The binder covers a largely β-strand surface of an HPr family phosphocarrier protein from Marinococcus, where nonpolar and aromatic side chains lie among acidic ones. It is a nanobody of 122 residues, and both chains are numbered sequentially rather than by an antibody scheme.

Target: MKQHSVRINLEEGLQARNTTALVRHALGYDCDIMVGKEDRWVDGKSLMGMMNLHGRKHEWLTLVTDGKEEATAMDALTAFLTTASSPKTGYSGSS

Starting nanobody: QVQLQESGGGLVQAGGSLRLSCAASGTISSGSIMGWYRQAPGKEREFVATIRPFGRTKYADSVKGRFTISRDNAKNTVYLQMNSLKPEDTAVYYCAVIQLPSGGYPRNKYYWGQGTQVTVSS

Structure prediction before any mutation:
Amino acid sequence: MKQHSVRINLEEGLQARNTTALVRHALGYDCDIMVGKEDRWVDGKSLMGMMNLHGRKHEWLTLVTDGKEEATAMDALTAFLTTASSPKTGYSGSS
Amino acid sequence: QVQLQESGGGLVQAGGSLRLSCAASGTISSGSIMGWYRQAPGKEREFVATIRPFGRTKYADSVKGRFTISRDNAKNTVYLQMNSLKPEDTAVYYCAVIQLPSGGYPRNKYYWGQGTQVTVSS
Repeated sequence: MKQHSVRINLEEGLQARNTTALVRHALGYDCDIMVGKEDRWVDGKSLMGMMNLHGRKHEWLTLVTDGKEEATAMDALTAFLTTASSPKTGYSGSS
Repeated sequence: QVQLQESGGGLVQAGGSLRLSCAASGTISSGSIMGWYRQAPGKEREFVATIRPFGRTKYADSVKGRFTISRDNAKNTVYLQMNSLKPEDTAVYYCAVIQLPSGGYPRNKYYWGQGTQVTVSS
């Protein structure tokens, strides 16, 4: 079992698009993934659970990964959450 | 504080079944992992099964297909249904609760029951 606290650095936090992407990554790993914020724990593979965390930039999450791919999942989810994402400068976004 | 009370152990013939129960007193957070471990004489305590807060289960290879873990969150109780018991299942079975961090900071909290004896005769 791996456990790590991570500070969200996603510019828009865990709003719907970021949360959907994170959950899709989590679903690809052969391990349990649990995500905690303050007093609340949710399933890291549940879109509804992760949306209900309302994680904002600069807030702390605790990640727990437990299983065959626990180390790889921890590294990937930590990288996803701490990456400064979505600078829109220089690109016209396609909708 | 969490206190754990196991019940349901006993003597059973090979091929038989037992159902272990473990009731937790006190407040268990939404981040609790509940499980069963066992220790045979002269051996180290070994993992049997866990159930995650959201219902996902894990089993030791030696018990897959024979044992089923379940939990009742309203009663703060974890169960182990043990079917097709073998003499090698003979051990003291321990209930365990792992409280994941809550309240802003800290470490996991680990709680253990006193154990219940399971003896499987041939």

All structures and outcomes here are computed, and none has been confirmed by experiment. Initially, the binder's CDR2 forms salt bridges with target D32, D43 and D66, while its P53, F54 and L100 rest against target M34. Each mutant is built from the running best and compared with it.

The first mutant, K58->R, P101->Y and G104->E, is predicted to bind much more tightly and becomes the running best. In CDR3, E104 reaches target W60, and a backbone hydrogen bond to target W41 passes from position 101 to L100. Y101 only grazes the target and R58 loses the salt bridge to target D66, so the gain may come from a resettled loop.

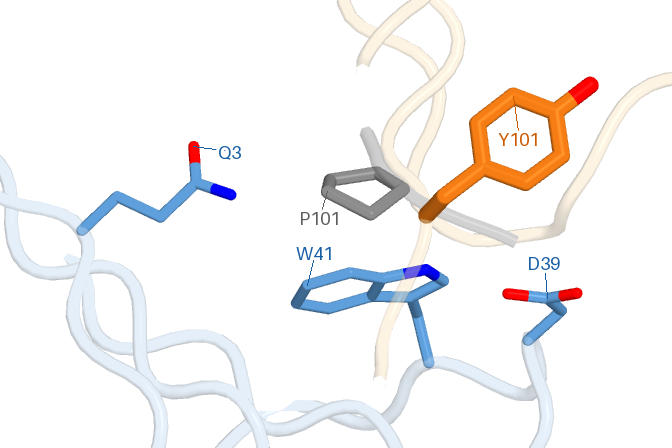
P101->Y beside target Q3, D39 and W41, with the old side chain gray, the new one orange and the target blue. These views use one predicted model apiece and draw its polar contacts as dashes; the discussion ignores those that don't recur across predictions.

With P53->D, Y101->L, S102->D and P106->V, predicted affinity falls sharply. No reliable binding geometry emerges. Binder P53 lay against target M34 and S102 hydrogen-bonded to target E38 and D39, so the aspartates plausibly bring charge to a nonpolar contact and repulsion to an acidic loop.

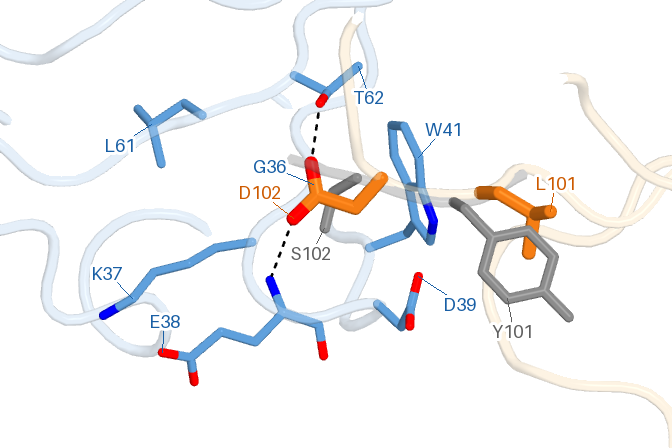
S102->D and Y101->L near target G36, K37, E38, D39 and W41.

The combination F54->Y, L100->Y and Y101->W is computed to be strongly unfavorable. The model cannot place this binder with confidence. Its F54 and L100 both contacted target M34, where larger, hydroxyl-bearing rings may fit poorly.

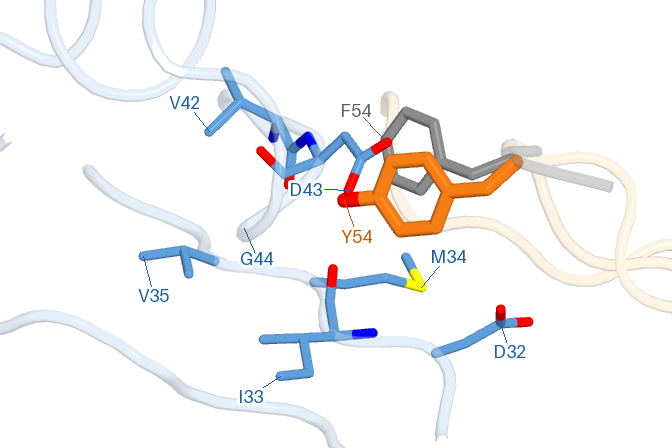
F54->Y, laid onto the earlier design's pose, near target D32, M34, V42 and D43.

A mutant with Y101->P, S102->T and E104->G is expected to be a much weaker binder. P101 regains its original contacts, but the contact with target W60 and L100's backbone bond to target W41 disappear. T102 merely leans on target D39, where serine made hydrogen bonds.

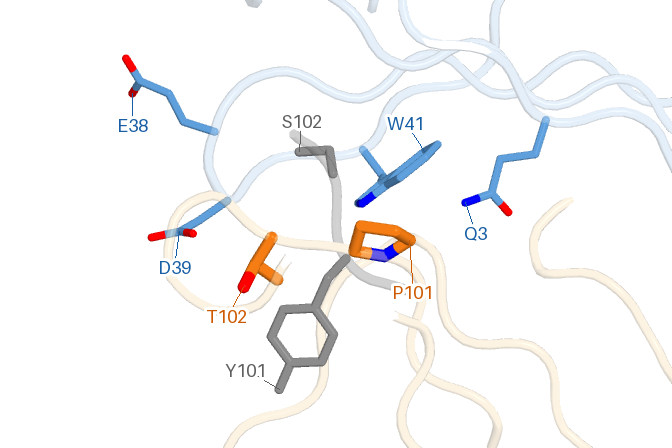
S102->T and Y101->P near target Q3, E38, D39 and W41, with the old binder laid onto the new pose.

Together, S29->R, S30->K, R56->T and G103->Q are predicted to be very harmful. The complex is too uncertain to show new contacts. Binder G103 made backbone hydrogen bonds to target S5 and T62, a close approach that may leave no room for a side chain.

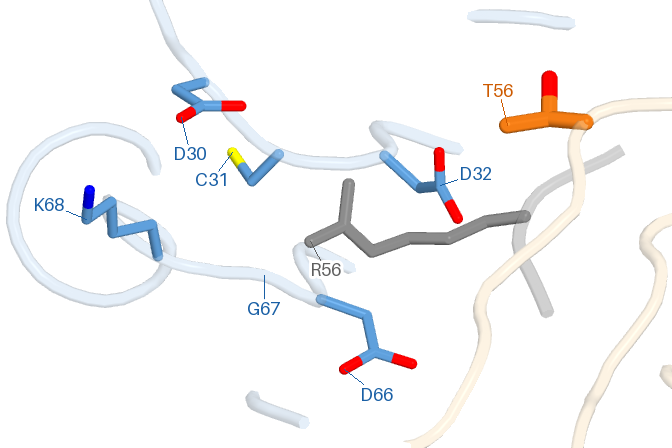
R56->T near target D30, D32 and D66.

Predicted affinity drops steeply for S30->R, I33->L and E104->G. No dependable pose is found. The changes remove binder S30, which hydrogen-bonded to the backbone of target W41, and the side chain that met target W60; either loss could matter.

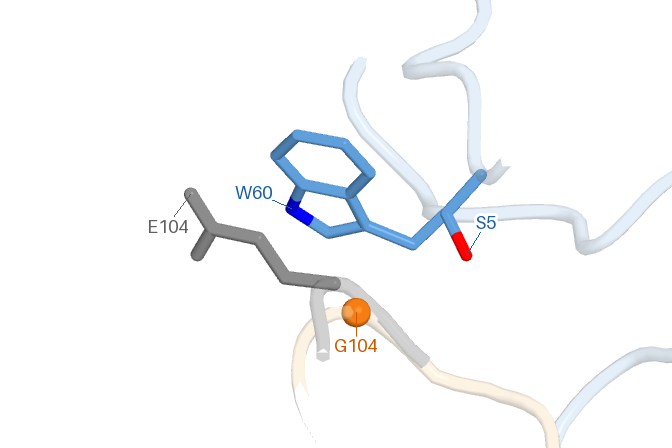
E104->G near target S5 and W60.

The set S30->K, T50->K, R56->S and L100->F is computed to be favorable, and all four changes are carried forward. F100 keeps leucine's side-chain contacts with target M34 and W41 and extends to M1, Q3 and V64, suggesting that a broad ring suits this mostly nonpolar patch. In CDR2, K50 adds a salt bridge to target D66 and S56 a hydrogen bond to target D32. These gains appear to outweigh the hydrogen bonds to target W41 lost at positions 30 and 100.

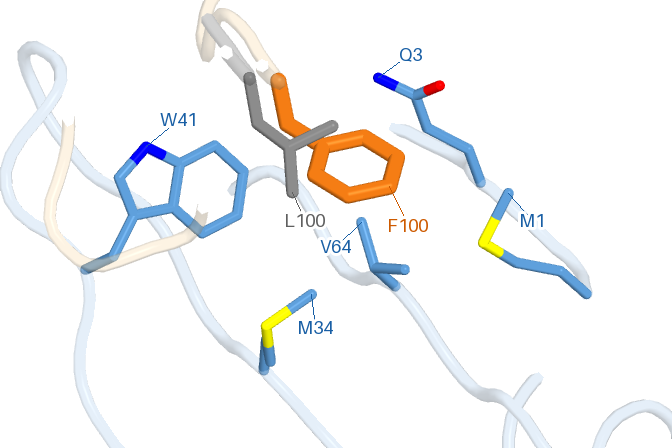
L100->F among target M1, Q3, M34, W41 and V64.

Combining F100->D, S102->Y and E104->V gives a mutant predicted to bind far more weakly. Its placement is unresolved. A carboxylate replacing the binder's ring against target M34, W41 and V64 is a likely cost, though the other changes also remove interface side chains.

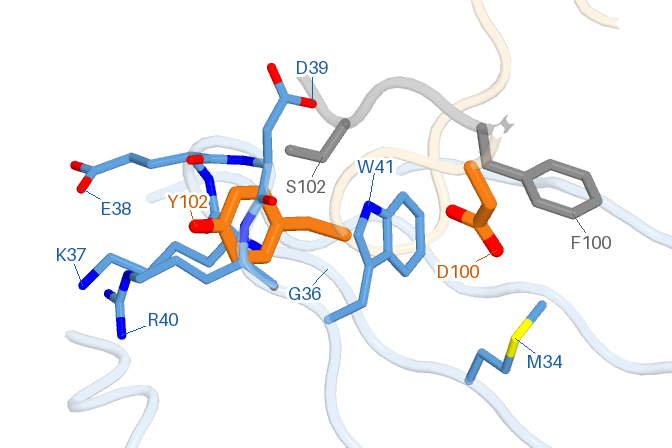
F100->D and S102->Y, laid onto the earlier design's pose, near target M34, G36, E38, D39 and W41.

The changes P53->M, F100->Y, Y101->E and E104->Y are predicted to be highly harmful. Again no trustworthy complex forms. The hydroxyl of binder Y100 may be unwelcome on the nonpolar patch, and E101 could be repelled by target D39.

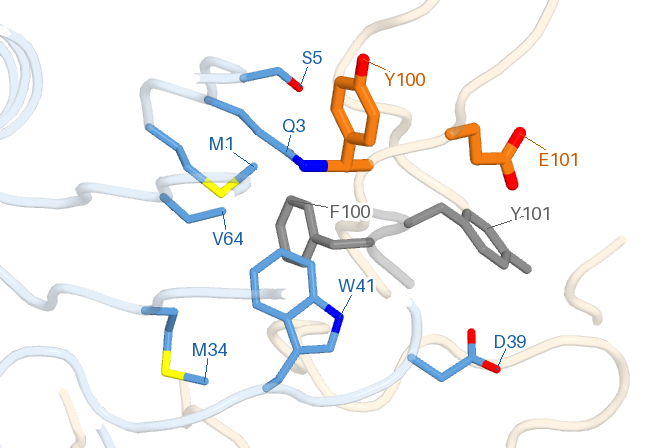
F100->Y and Y101->E near target Q3, M34, D39, W41 and V64.

Predicted affinity rises with R52->T, I98->F and S102->F, making this mutant the running best. F102 gives up serine's hydrogen bonds but spreads across target G36, K37, E38, W60 and L61, and F98 reaches target M1. T52 loses the salt bridges to target D32 and D66, while R58 forms one with target D30 and settles against D32 and G67. Wider nonpolar contact seems to compensate for the lost polar bonds, though no change is tested alone.

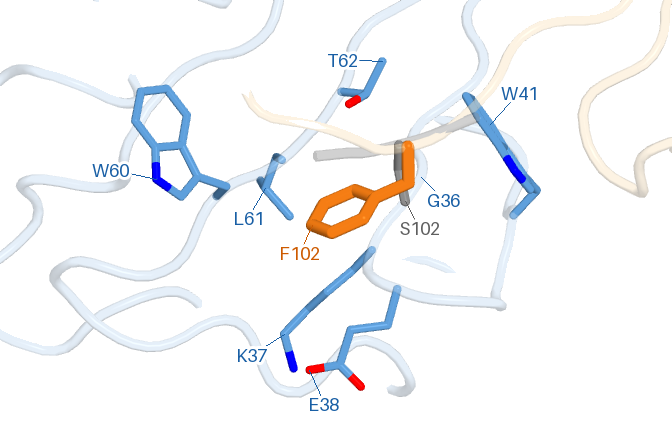
S102->F among target G36, K37, E38, W60 and L61.

A much weaker binder is expected from G31->A, P53->Y, F100->L and G103->T. L100 retains only target M1 and V64, Y53 leaves target M34, and T103 lacks glycine's backbone bonds. Binder F102 and E104 both lose target W60, suggesting that the tip of CDR3 is displaced.

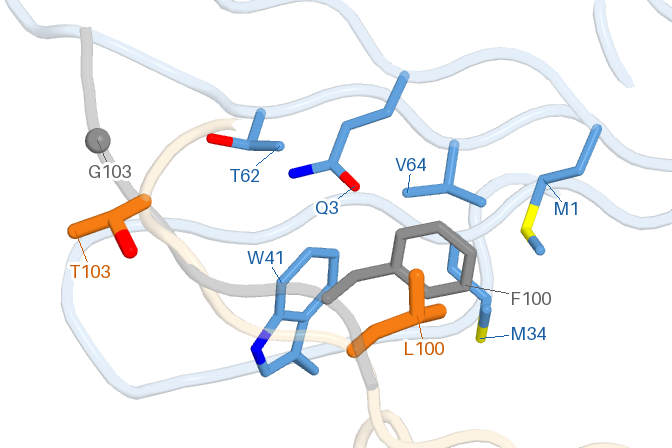
F100->L and G103->T near target M1, M34, W41, T62 and V64.

Introducing G31->P, S56->M, Y101->S and P106->L is computed to be very unfavorable. P31 meets target W41 and S101 makes a backbone bond to target Q3, but L106 only skims Q3 and binder F100 loses target M1 and Q3. The original proline at 106 may help hold the loop in place.

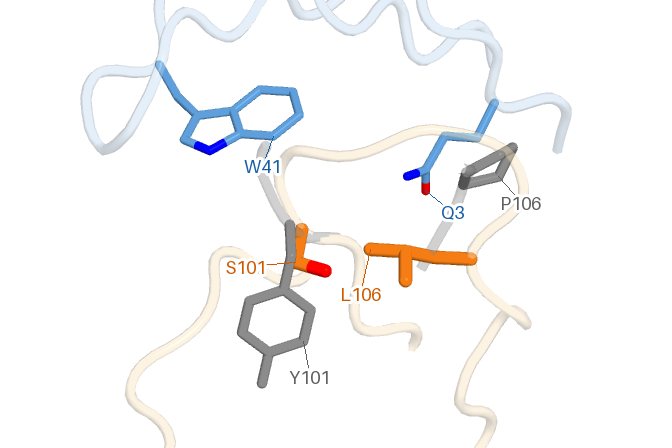
P106->L and Y101->S near target Q3 and W41.

The mutant carrying S56->Y, F102->R and E104->V is predicted to bind much more weakly. Y56 gains a hydrogen bond to target D43, but R102 makes only glancing contacts, even with the acidic target E38. V104 leaves target W60, and binder R58 loses target D30, D32 and G67, so both ends of the interface appear to loosen.

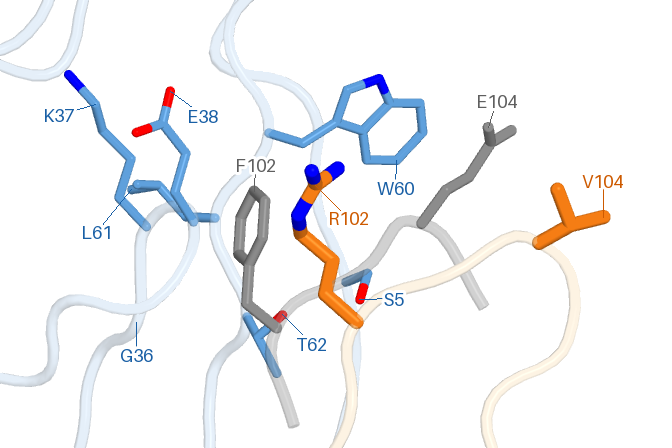
F102->R and E104->V near target G36, K37, E38, W60 and L61.

For I33->L, S56->G, Y101->Q and R107->K, predicted affinity falls. L33 preserves the contacts with target M34 and D66. Binder K107 and F100 lose touch with target Q3, yet Q101 and N108 gain hydrogen bonds to it, so the contacts do not clearly explain the decline.

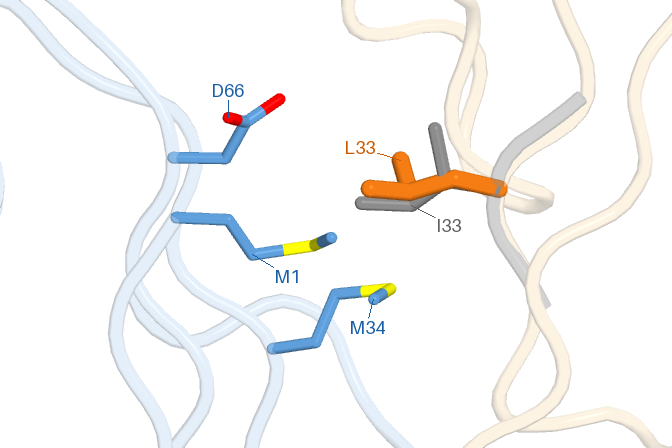
I33->L beside target M1, M34 and D66.

The changes T52->H, F100->I and F102->K are computed to be strongly unfavorable. H52 hydrogen-bonds to target D66 and K102 to the backbone of target E38. However, I100 keeps only target W41 and V64, positions 102 and 104 lose target W60, and R58 loses its salt bridge. The new polar bonds apparently cannot offset these losses.

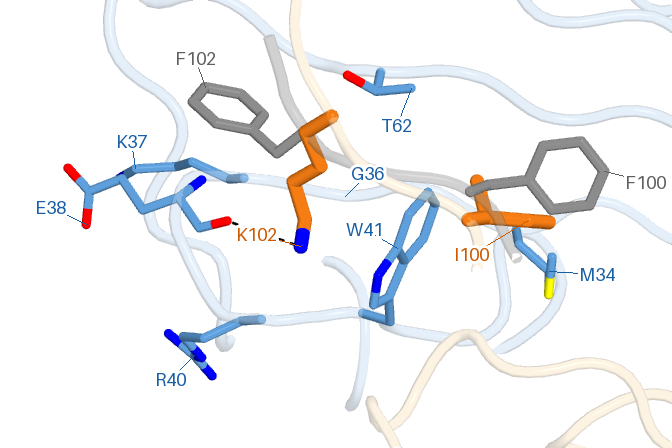
F102->K and F100->I near target M34, G36, E38, W41 and T62.

With G31->W, F54->K and S56->K, the nanobody is expected to be a far weaker binder. The model finds no convincing arrangement. Lysine replaces a ring that covered target M34, W41, V42 and D43, and tryptophan may crowd the space where binder G31 approached target W41.

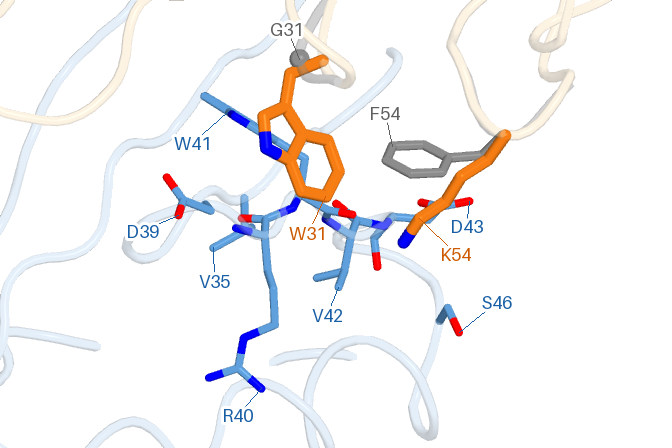
F54->K and G31->W, laid onto the earlier design's pose, near target W41, V42 and D43.

The best design overall is the mutant that introduces R52->T, I98->F and S102->F, and it inherits S30->K, T50->K, R56->S, K58->R, L100->F, P101->Y and G104->E. It is predicted to bind much more tightly than the start, with a confidently modelled interface.

Final nanobody: QVQLQESGGGLVQAGGSLRLSCAASGTISKGSIMGWYRQAPGKEREFVAKITPFGSTRYADSVKGRFTISRDNAKNTVYLQMNSLKPEDTAVYYCAVFQFYFGEYPRNKYYWGQGTQVTVSS

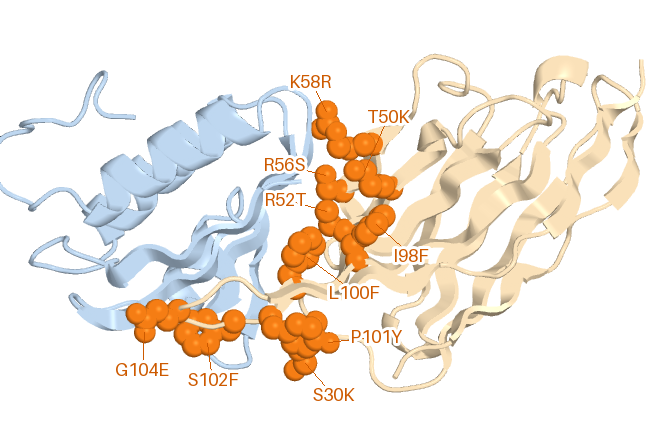
The final complex, with the target pale blue, the binder pale orange and side chains that differ from the start as orange spheres.

The predictions favor a binder that covers the target's nonpolar surface with phenylalanines: F54 and F100 over target M34 and W41, F98 at target M1, and F102 between target G36 and W60. Binder I33 and P53 complete the cover of target M34. At the acidic edge, they favor basic side chains, with K50 facing target D66 and R58 facing target D30. In CDR3, they favor G103 for its backbone bonds to target S5 and T62, E104 against target W60, and P106 and R107 beside target Q3.

Because changes always come in groups, these preferences are inferences. The models argue against charged residues or tyrosine at binder positions 53, 54 and 100, a smaller side chain at 100, charge at 102, and anything larger than glycine at 31 or 103. Added hydrogen bonds do not appear to repay lost aromatic contact.